How can a binder grip a site that mixes scattered acidic side chains and exposed loop backbone with aromatic and proline rings? That is the problem posed by this FHA domain-containing protein from Pycnococcus provasolii. All structures and binding effects here are computed predictions, not experimental findings.

Target sequence: MISSTRCGFPSKNNVAAHPRRLCRPRLTLEKAASARCLRTSALRLIPSGSGDCGHLYDDPSECPTLPDIITLPDAGTSLLVGREVDGEGCIALPTVSGVHARVDVSGNGGVTVTDLDSTNGTYVENDTCDANRPTPLQVGKTVTFGDPFLAKFTLVDDSE

Starting design, a helical minibinder of 90 residues: MEEEEDREFEERIDEMTELMEKIKKLAGDDSFSPEQERRFKRRIRYFRKSYDEAKDSEERREGIREALEIFARQFERFLRKLRKRREKSQ

This is the structural model for those sequences.
Amino acid sequence: MISSTRCGFPSKNNVAAHPRRLCRPRLTLEKAASARCLRTSALRLIPSGSGDCGHLYDDPSECPTLPDIITLPDAGTSLLVGREVDGEGCIALPTVSGVHARVDVSGNGGVTVTDLDSTNGTYVENDTCDANRPTPLQVGKTVTFGDPFLAKFTLVDDSE
Amino acid sequence: MEEEEDREFEERIDEMTELMEKIKKLAGDDSFSPEQERRFKRRIRYFRKSYDEAKDSEERREGIREALEIFARQFERFLRKLRKRREKSQ
């Protein structure tokens, strides 16, 4: 899928990810990568960690940037999150498990996070999520996928 | 007070370091590898350095204290898994 999908539907293997659309910084309400049939969600996980990377790298030039905003899918659907997950939930960091967690959006817009037995754990605010048990995540609160510096996100609701 | 929180930060780090050394002696390399030890020590070194560098910013120091608590929970999670493995193999 070379940019064949104008808005970033990442076909498998044709070039990873790429910044779809280059991530045009303004990937706004809509999601570019999720293709198609899904309805656009107004719920987002906004990166809110400090961005420090000294726990992983001695050389600051090796520091990754914070992950992109994660746009949650429409009500009634789920999103996998992890280092090896394709698409919207990809967090390409060594401190994040390949398939780390699942985020579920209920039909009424409620959000839960389920840790999928990740190596470093999933935390809502600063409390450990029990593996394989859904934990509610409310707007304004944080979820951390393993790395409190680089993979901490705040749930926001831009619905109007 | 802030001075009390700073002392608690150092005590927490010392406690985690002492526990790591104790587990390393008891668990052996198969259960706590040299690579895991290096990663633990790098994180401890980073927490000390970043906390010292943030001496003029209470906001940043508070964030570092919060991150240390998550790290401590991760270490506890690791130790719990280690004990389960030892119990099954014994």

Each trial makes one or more swaps in the incumbent, the best binder so far.

Q: Binder R43, in helix 2, rests against target H55. With R43->L, would the binder hold on more firmly?

A: Yes, it is predicted to, and the swap is kept. Leucine still meets H55, while binder F71 gains contact with target P148 and binder K81 pairs with target D117. A compact nonpolar side chain may suit the histidine ring better.

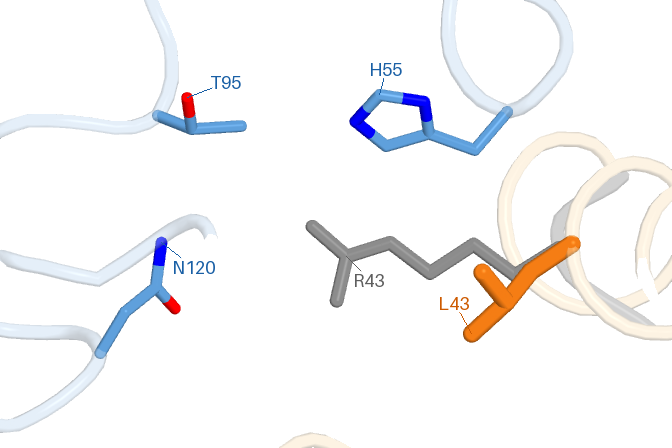
R43->L near target H55 and N120, with the old side chain gray, the new one orange and target residues blue. Dashes in these pictures mark polar contacts in a single prediction; the description keeps to bonds found in a majority of the models.

Q: Binder A67, in helix 3, nestles against target P148 and F149. Does A67->W do anything to binding?

A: Yes, it greatly weakens predicted binding. No reliable bound arrangement emerges, probably because tryptophan is too large for the space.

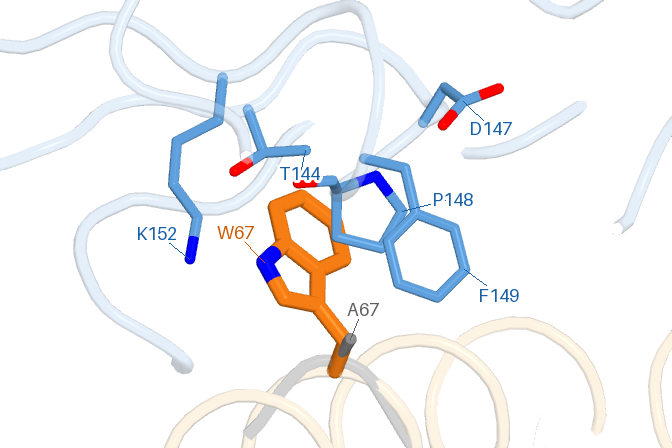
A67->W overlaid on the incumbent's pose, near target P148 and F149.

Q: Binder L43 touches target H55, binder R60 pairs with target D52, and binder R73 hydrogen-bonds to target N126's backbone. What is the effect of L43->Y + R60->F + R73->L?

A: Very unfavourable: modelled binding suffers badly. The tyrosine keeps H55, the phenylalanine meets target M1 and S3, and the leucine lies against target Y123. Binder F71 and K81 lose their contacts. Lost polar bonds may matter, but no single swap can be blamed.

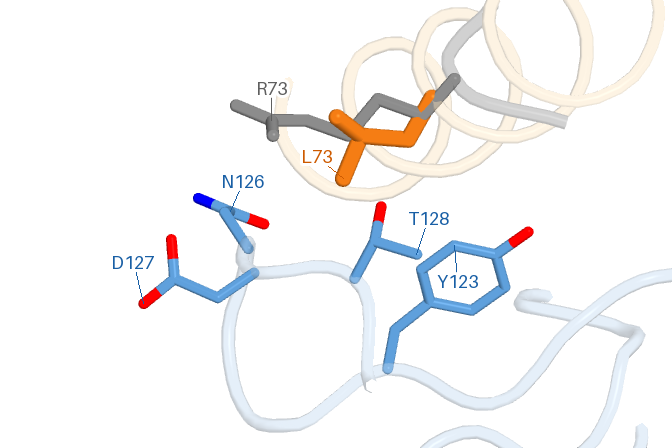
R73->L near target Y123, N126 and D127.

Q: Binder R60, in helix 3, forms a salt bridge with target D52. How does R60->Q compare with the incumbent?

A: It probably underperforms. Glutamine finds no lasting partner, presumably lacking the charge and reach to hold the aspartate.

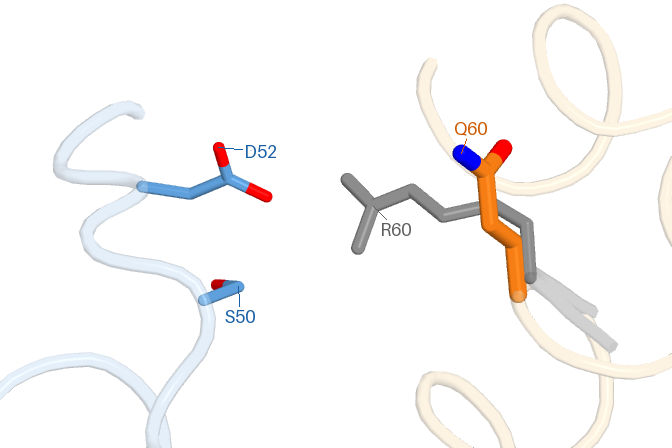
R60->Q near target S50 and D52.

Q: Binder I70, in helix 3, lies against target Y123 and P148. Does I70->V give a stronger binder, a weaker one or no change?

A: A stronger binder, by prediction, and the new incumbent. Valine keeps both contacts and adds target N126, perhaps because its smaller size lets the helix settle closer.

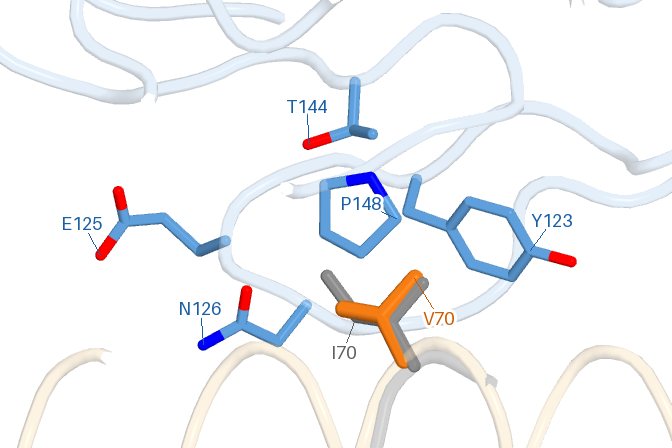
I70->V near target Y123, N126 and P148.

Q: In helix 2, binder Y46 hydrogen-bonds to target D52 and touches G54, H55 and F149. Binder F47 also meets F149, and binder R60 pairs with D52. Is Y46->M + F47->V + R60->K likely to strengthen binding?

A: No, it is expected to weaken it sharply. Methionine and valine retain most of the packing partners, but lysine has no stable contact. Losing both bonds to D52 is a plausible cause, though the swaps' effects cannot be separated.

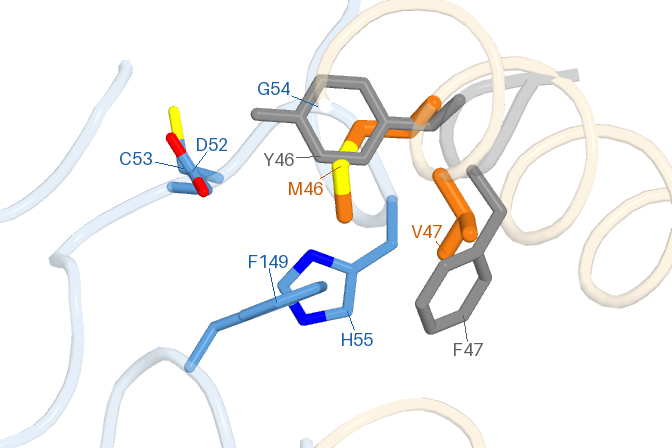
Y46->M + F47->V near target D52, H55 and F149.

Q: Binder R39, in helix 2, has no lasting contact with the target. Would R39->L make the hold firmer?

A: No, the predicted hold is about as firm as before, and the incumbent stays. Leucine also finds no partner, which may explain the indifference.

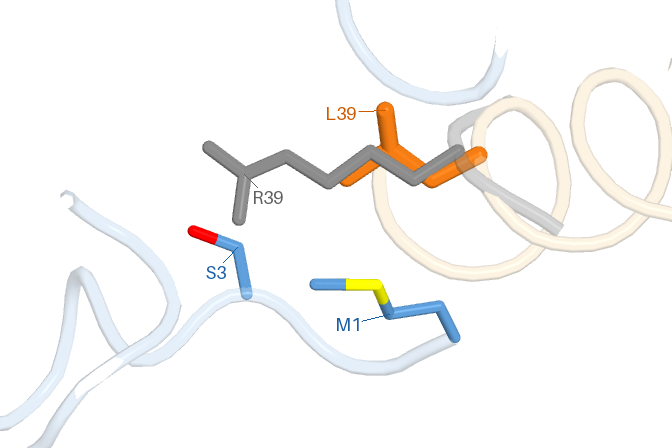
R39->L with target M1 and S3.

Q: Binder E66, in helix 3, forms a salt bridge with target K152. Does E66->T affect binding at all?

A: Yes, it weakens computed binding. Threonine only grazes target N126 and K152, and a short, neutral side chain seems a poor substitute for the charge pair.

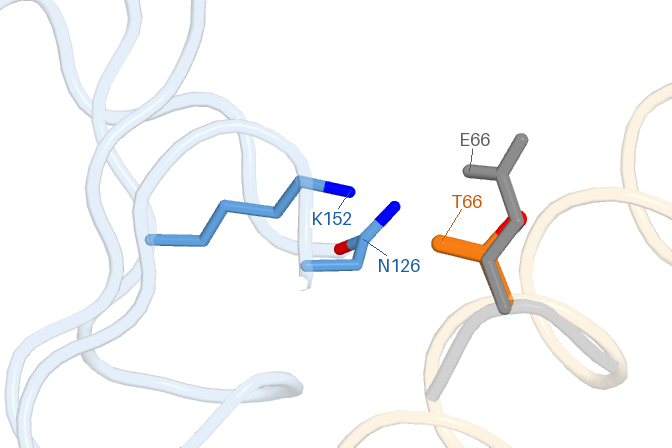
E66->T near target N126 and K152.

Q: Binder F71, in helix 3, presses against target P148 and F149. How would you characterise F71->Q?

A: Strongly unfavourable for predicted binding. The complex is too uncertain to read contacts from, but a polar amide probably covers these rings poorly.

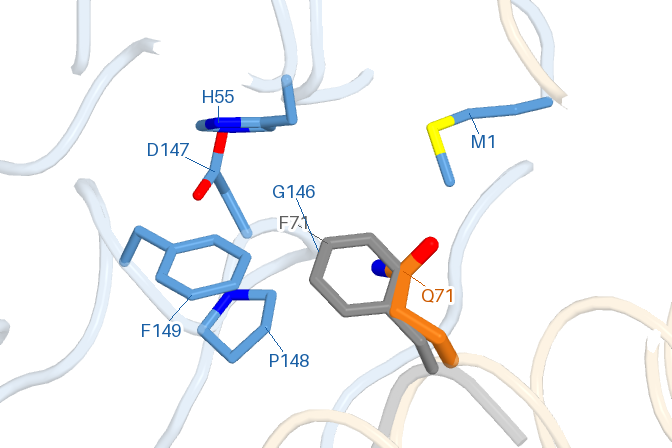
F71->Q near target H55, P148 and F149.

Q: Binder K81, late in helix 3, pairs with target D117. How does K81->F measure up to the incumbent?

A: It probably falls far short. The binder cannot be placed with confidence. Phenylalanine cannot form the salt bridge, which suggests that charge matters here.

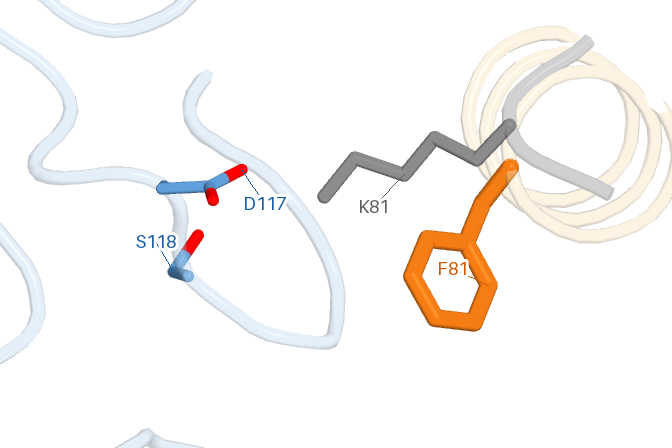
K81->F overlaid on the incumbent's pose, near target D117 and S118.

Q: Binder R60 pairs with target D52, binder A67 touches target P148 and F149, and binder R73 now bonds to both target D127 and N126's backbone. Where does R60->F + A67->N + R73->T belong: stronger, weaker or unchanged?

A: Much weaker, by prediction, with no trustworthy bound structure. Removing two positive charges and crowding a nonpolar patch with an amide could each contribute.

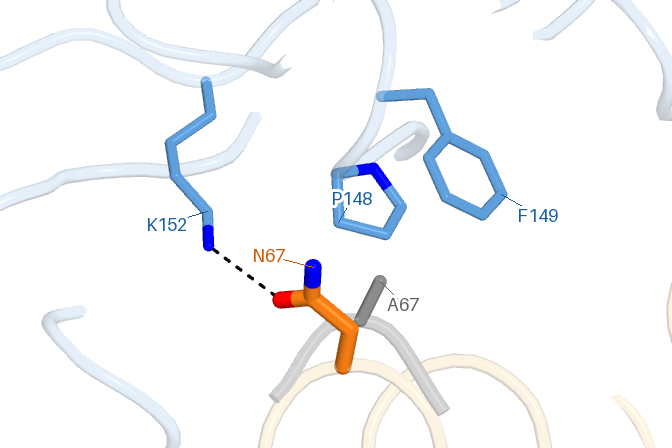
A67->N near target P148, F149 and K152.

Q: Binder F71 covers target P148 and F149. Is F71->K likely to strengthen binding?

A: No, modelled binding drops steeply. Lysine touches only P148, while binder R42 loses target L56 and binder R60 loses target D52. As with glutamine, a polar group seems unable to replace the aromatic ring.

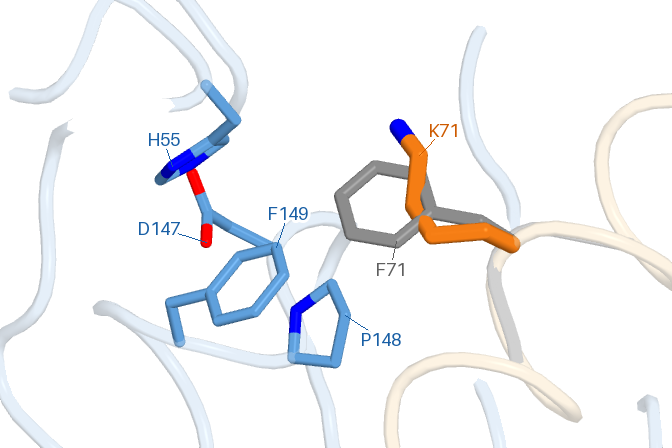
F71->K near target P148 and F149.

Q: Binder R77, in helix 3, pairs with target D115, hydrogen-bonds to the backbone of S118 and T119, and touches G121. With R77->K, would the binder hold on more firmly?

A: No, far less firmly in the prediction. Lysine keeps only the S118 bond. Charge alone appears insufficient, since arginine's branched tip can serve several acceptors at once.

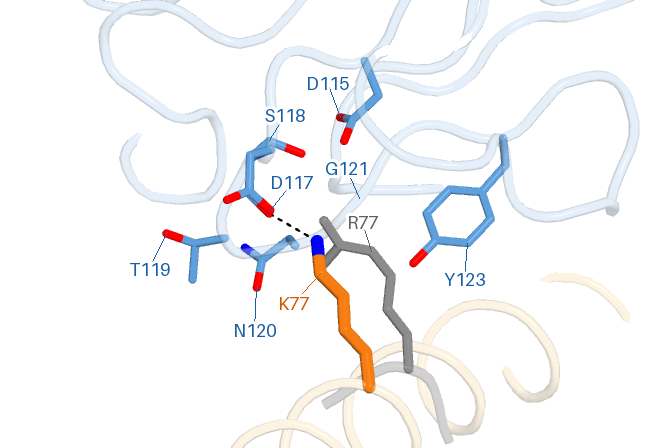
R77->K near target D115, S118, T119 and G121.

Q: Binder R73, in helix 3, bonds to target D127 and the backbone of N126. Does R73->Y do anything to binding?

A: Yes, it severely weakens predicted binding. Tyrosine leans on target Y123 instead, while binder Q74 loses Y123 and binder R77 loses target T119 and G121. Ring packing apparently cannot repay the lost polar bonds.

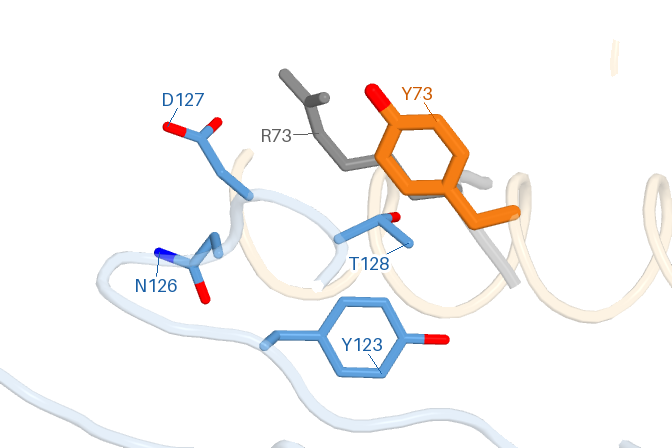
R73->Y near target Y123, N126 and D127.

Q: Binder L43 touches target H55, binder Y46 spans target D52, G54, H55 and F149, and binder R77 holds target D115 and the following loop. What is the effect of L43->F + Y46->E + R77->K?

A: Highly unfavourable for computed binding, and no dependable pose results. R77->K is already costly alone, and glutamate may repel D52, but each swap's share is unknown.

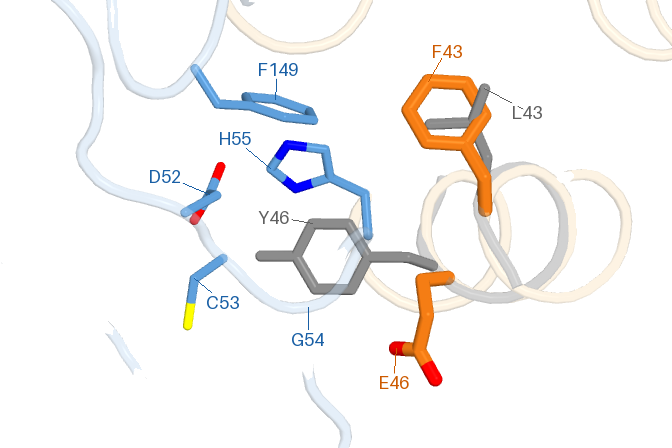
L43->F + Y46->E overlaid on the incumbent's pose, near target D52, H55 and F149.

Q: Binder R39 in helix 2, and I64 and L82 in helix 3, all lack stable target contacts. How does R39->L + I64->L + L82->I compare with the incumbent?

A: It probably outperforms it, and all three swaps are kept. Binder L64 reaches target F149, while the other two remain without partners. Binder R42 gains hydrogen bonds to the backbone of target G54 and Y57. Fuller coverage of F149 may help, but no variant isolates I64->L.

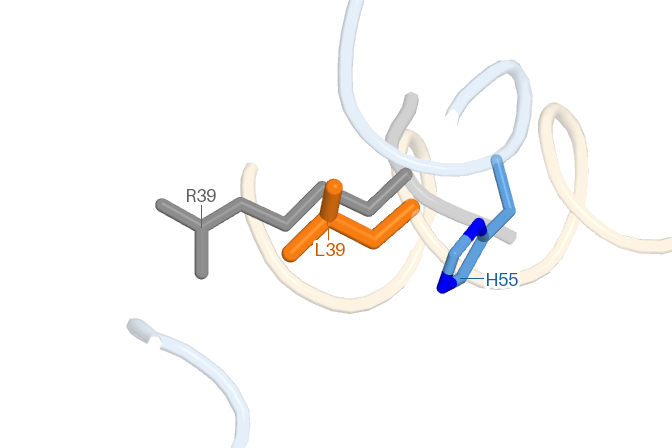
R39->L with target H55.

Q: Binder loop residues D29 and D30 have no regular target partner, while binder Y46 hydrogen-bonds to target D52 and touches G54, H55 and F149. Is the binder stronger, weaker or unchanged with D29->Q + D30->N + Y46->F?

A: Far weaker, by prediction, and its placement is uncertain. Phenylalanine lacks the hydroxyl that can bond to D52, a plausible cause, although the loop swaps may also matter.

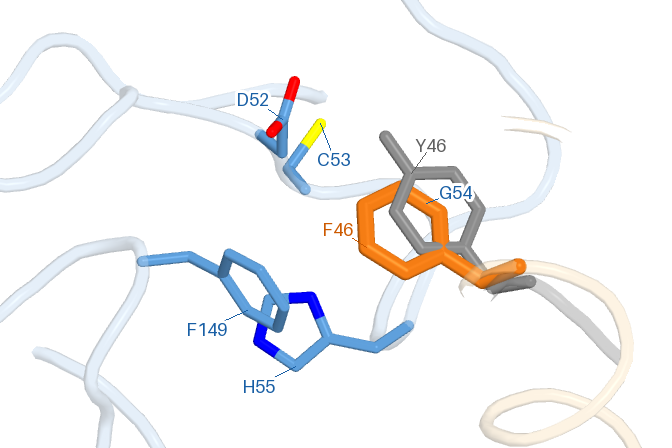
Y46->F near target D52, H55 and F149.

The best design overall carries R39->L + R43->L + I64->L + I70->V + L82->I. It is predicted to bind far better than the start, with a confidently modelled interface.

Final sequence: MEEEEDREFEERIDEMTELMEKIKKLAGDDSFSPEQERLFKRLIRYFRKSYDEAKDSEERREGLREALEVFARQFERFLRKIRKRREKSQ

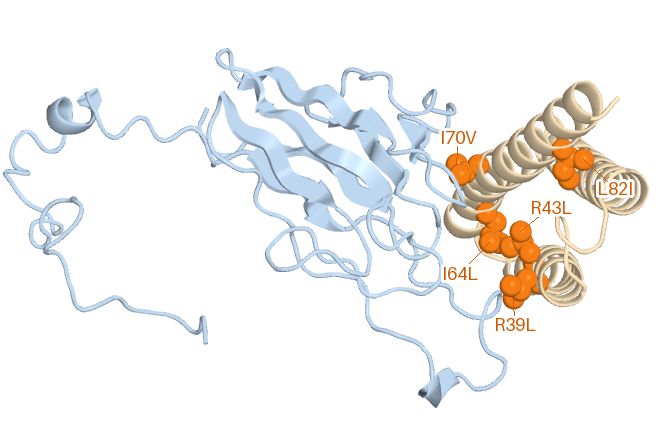
The final complex, with the target pale blue, the binder pale orange and side chains that differ from the start as orange spheres.

The predictions favour a binder whose helices 2 and 3 fit closely over target H55, P148 and F149. That means leucine at binder position 43, a small alanine at 67, valine at 70 and an aromatic ring at 71. Binder Y46, F47 and L64 complete this surface, with Y46 also bonding to target D52, though these three positions are tested only in combinations.

Around that patch, they favour complementary charges: binder R60, R73, R77 and K81 facing target D52, D127, D115 and D117 respectively, and binder E66 facing target K152. Binder R42 and Q74 add backbone hydrogen bonds but are never varied. The changes to avoid are bulk at 67, polar side chains at 71, lysine in place of arginine at 77, and neutral replacements for the salt bridges.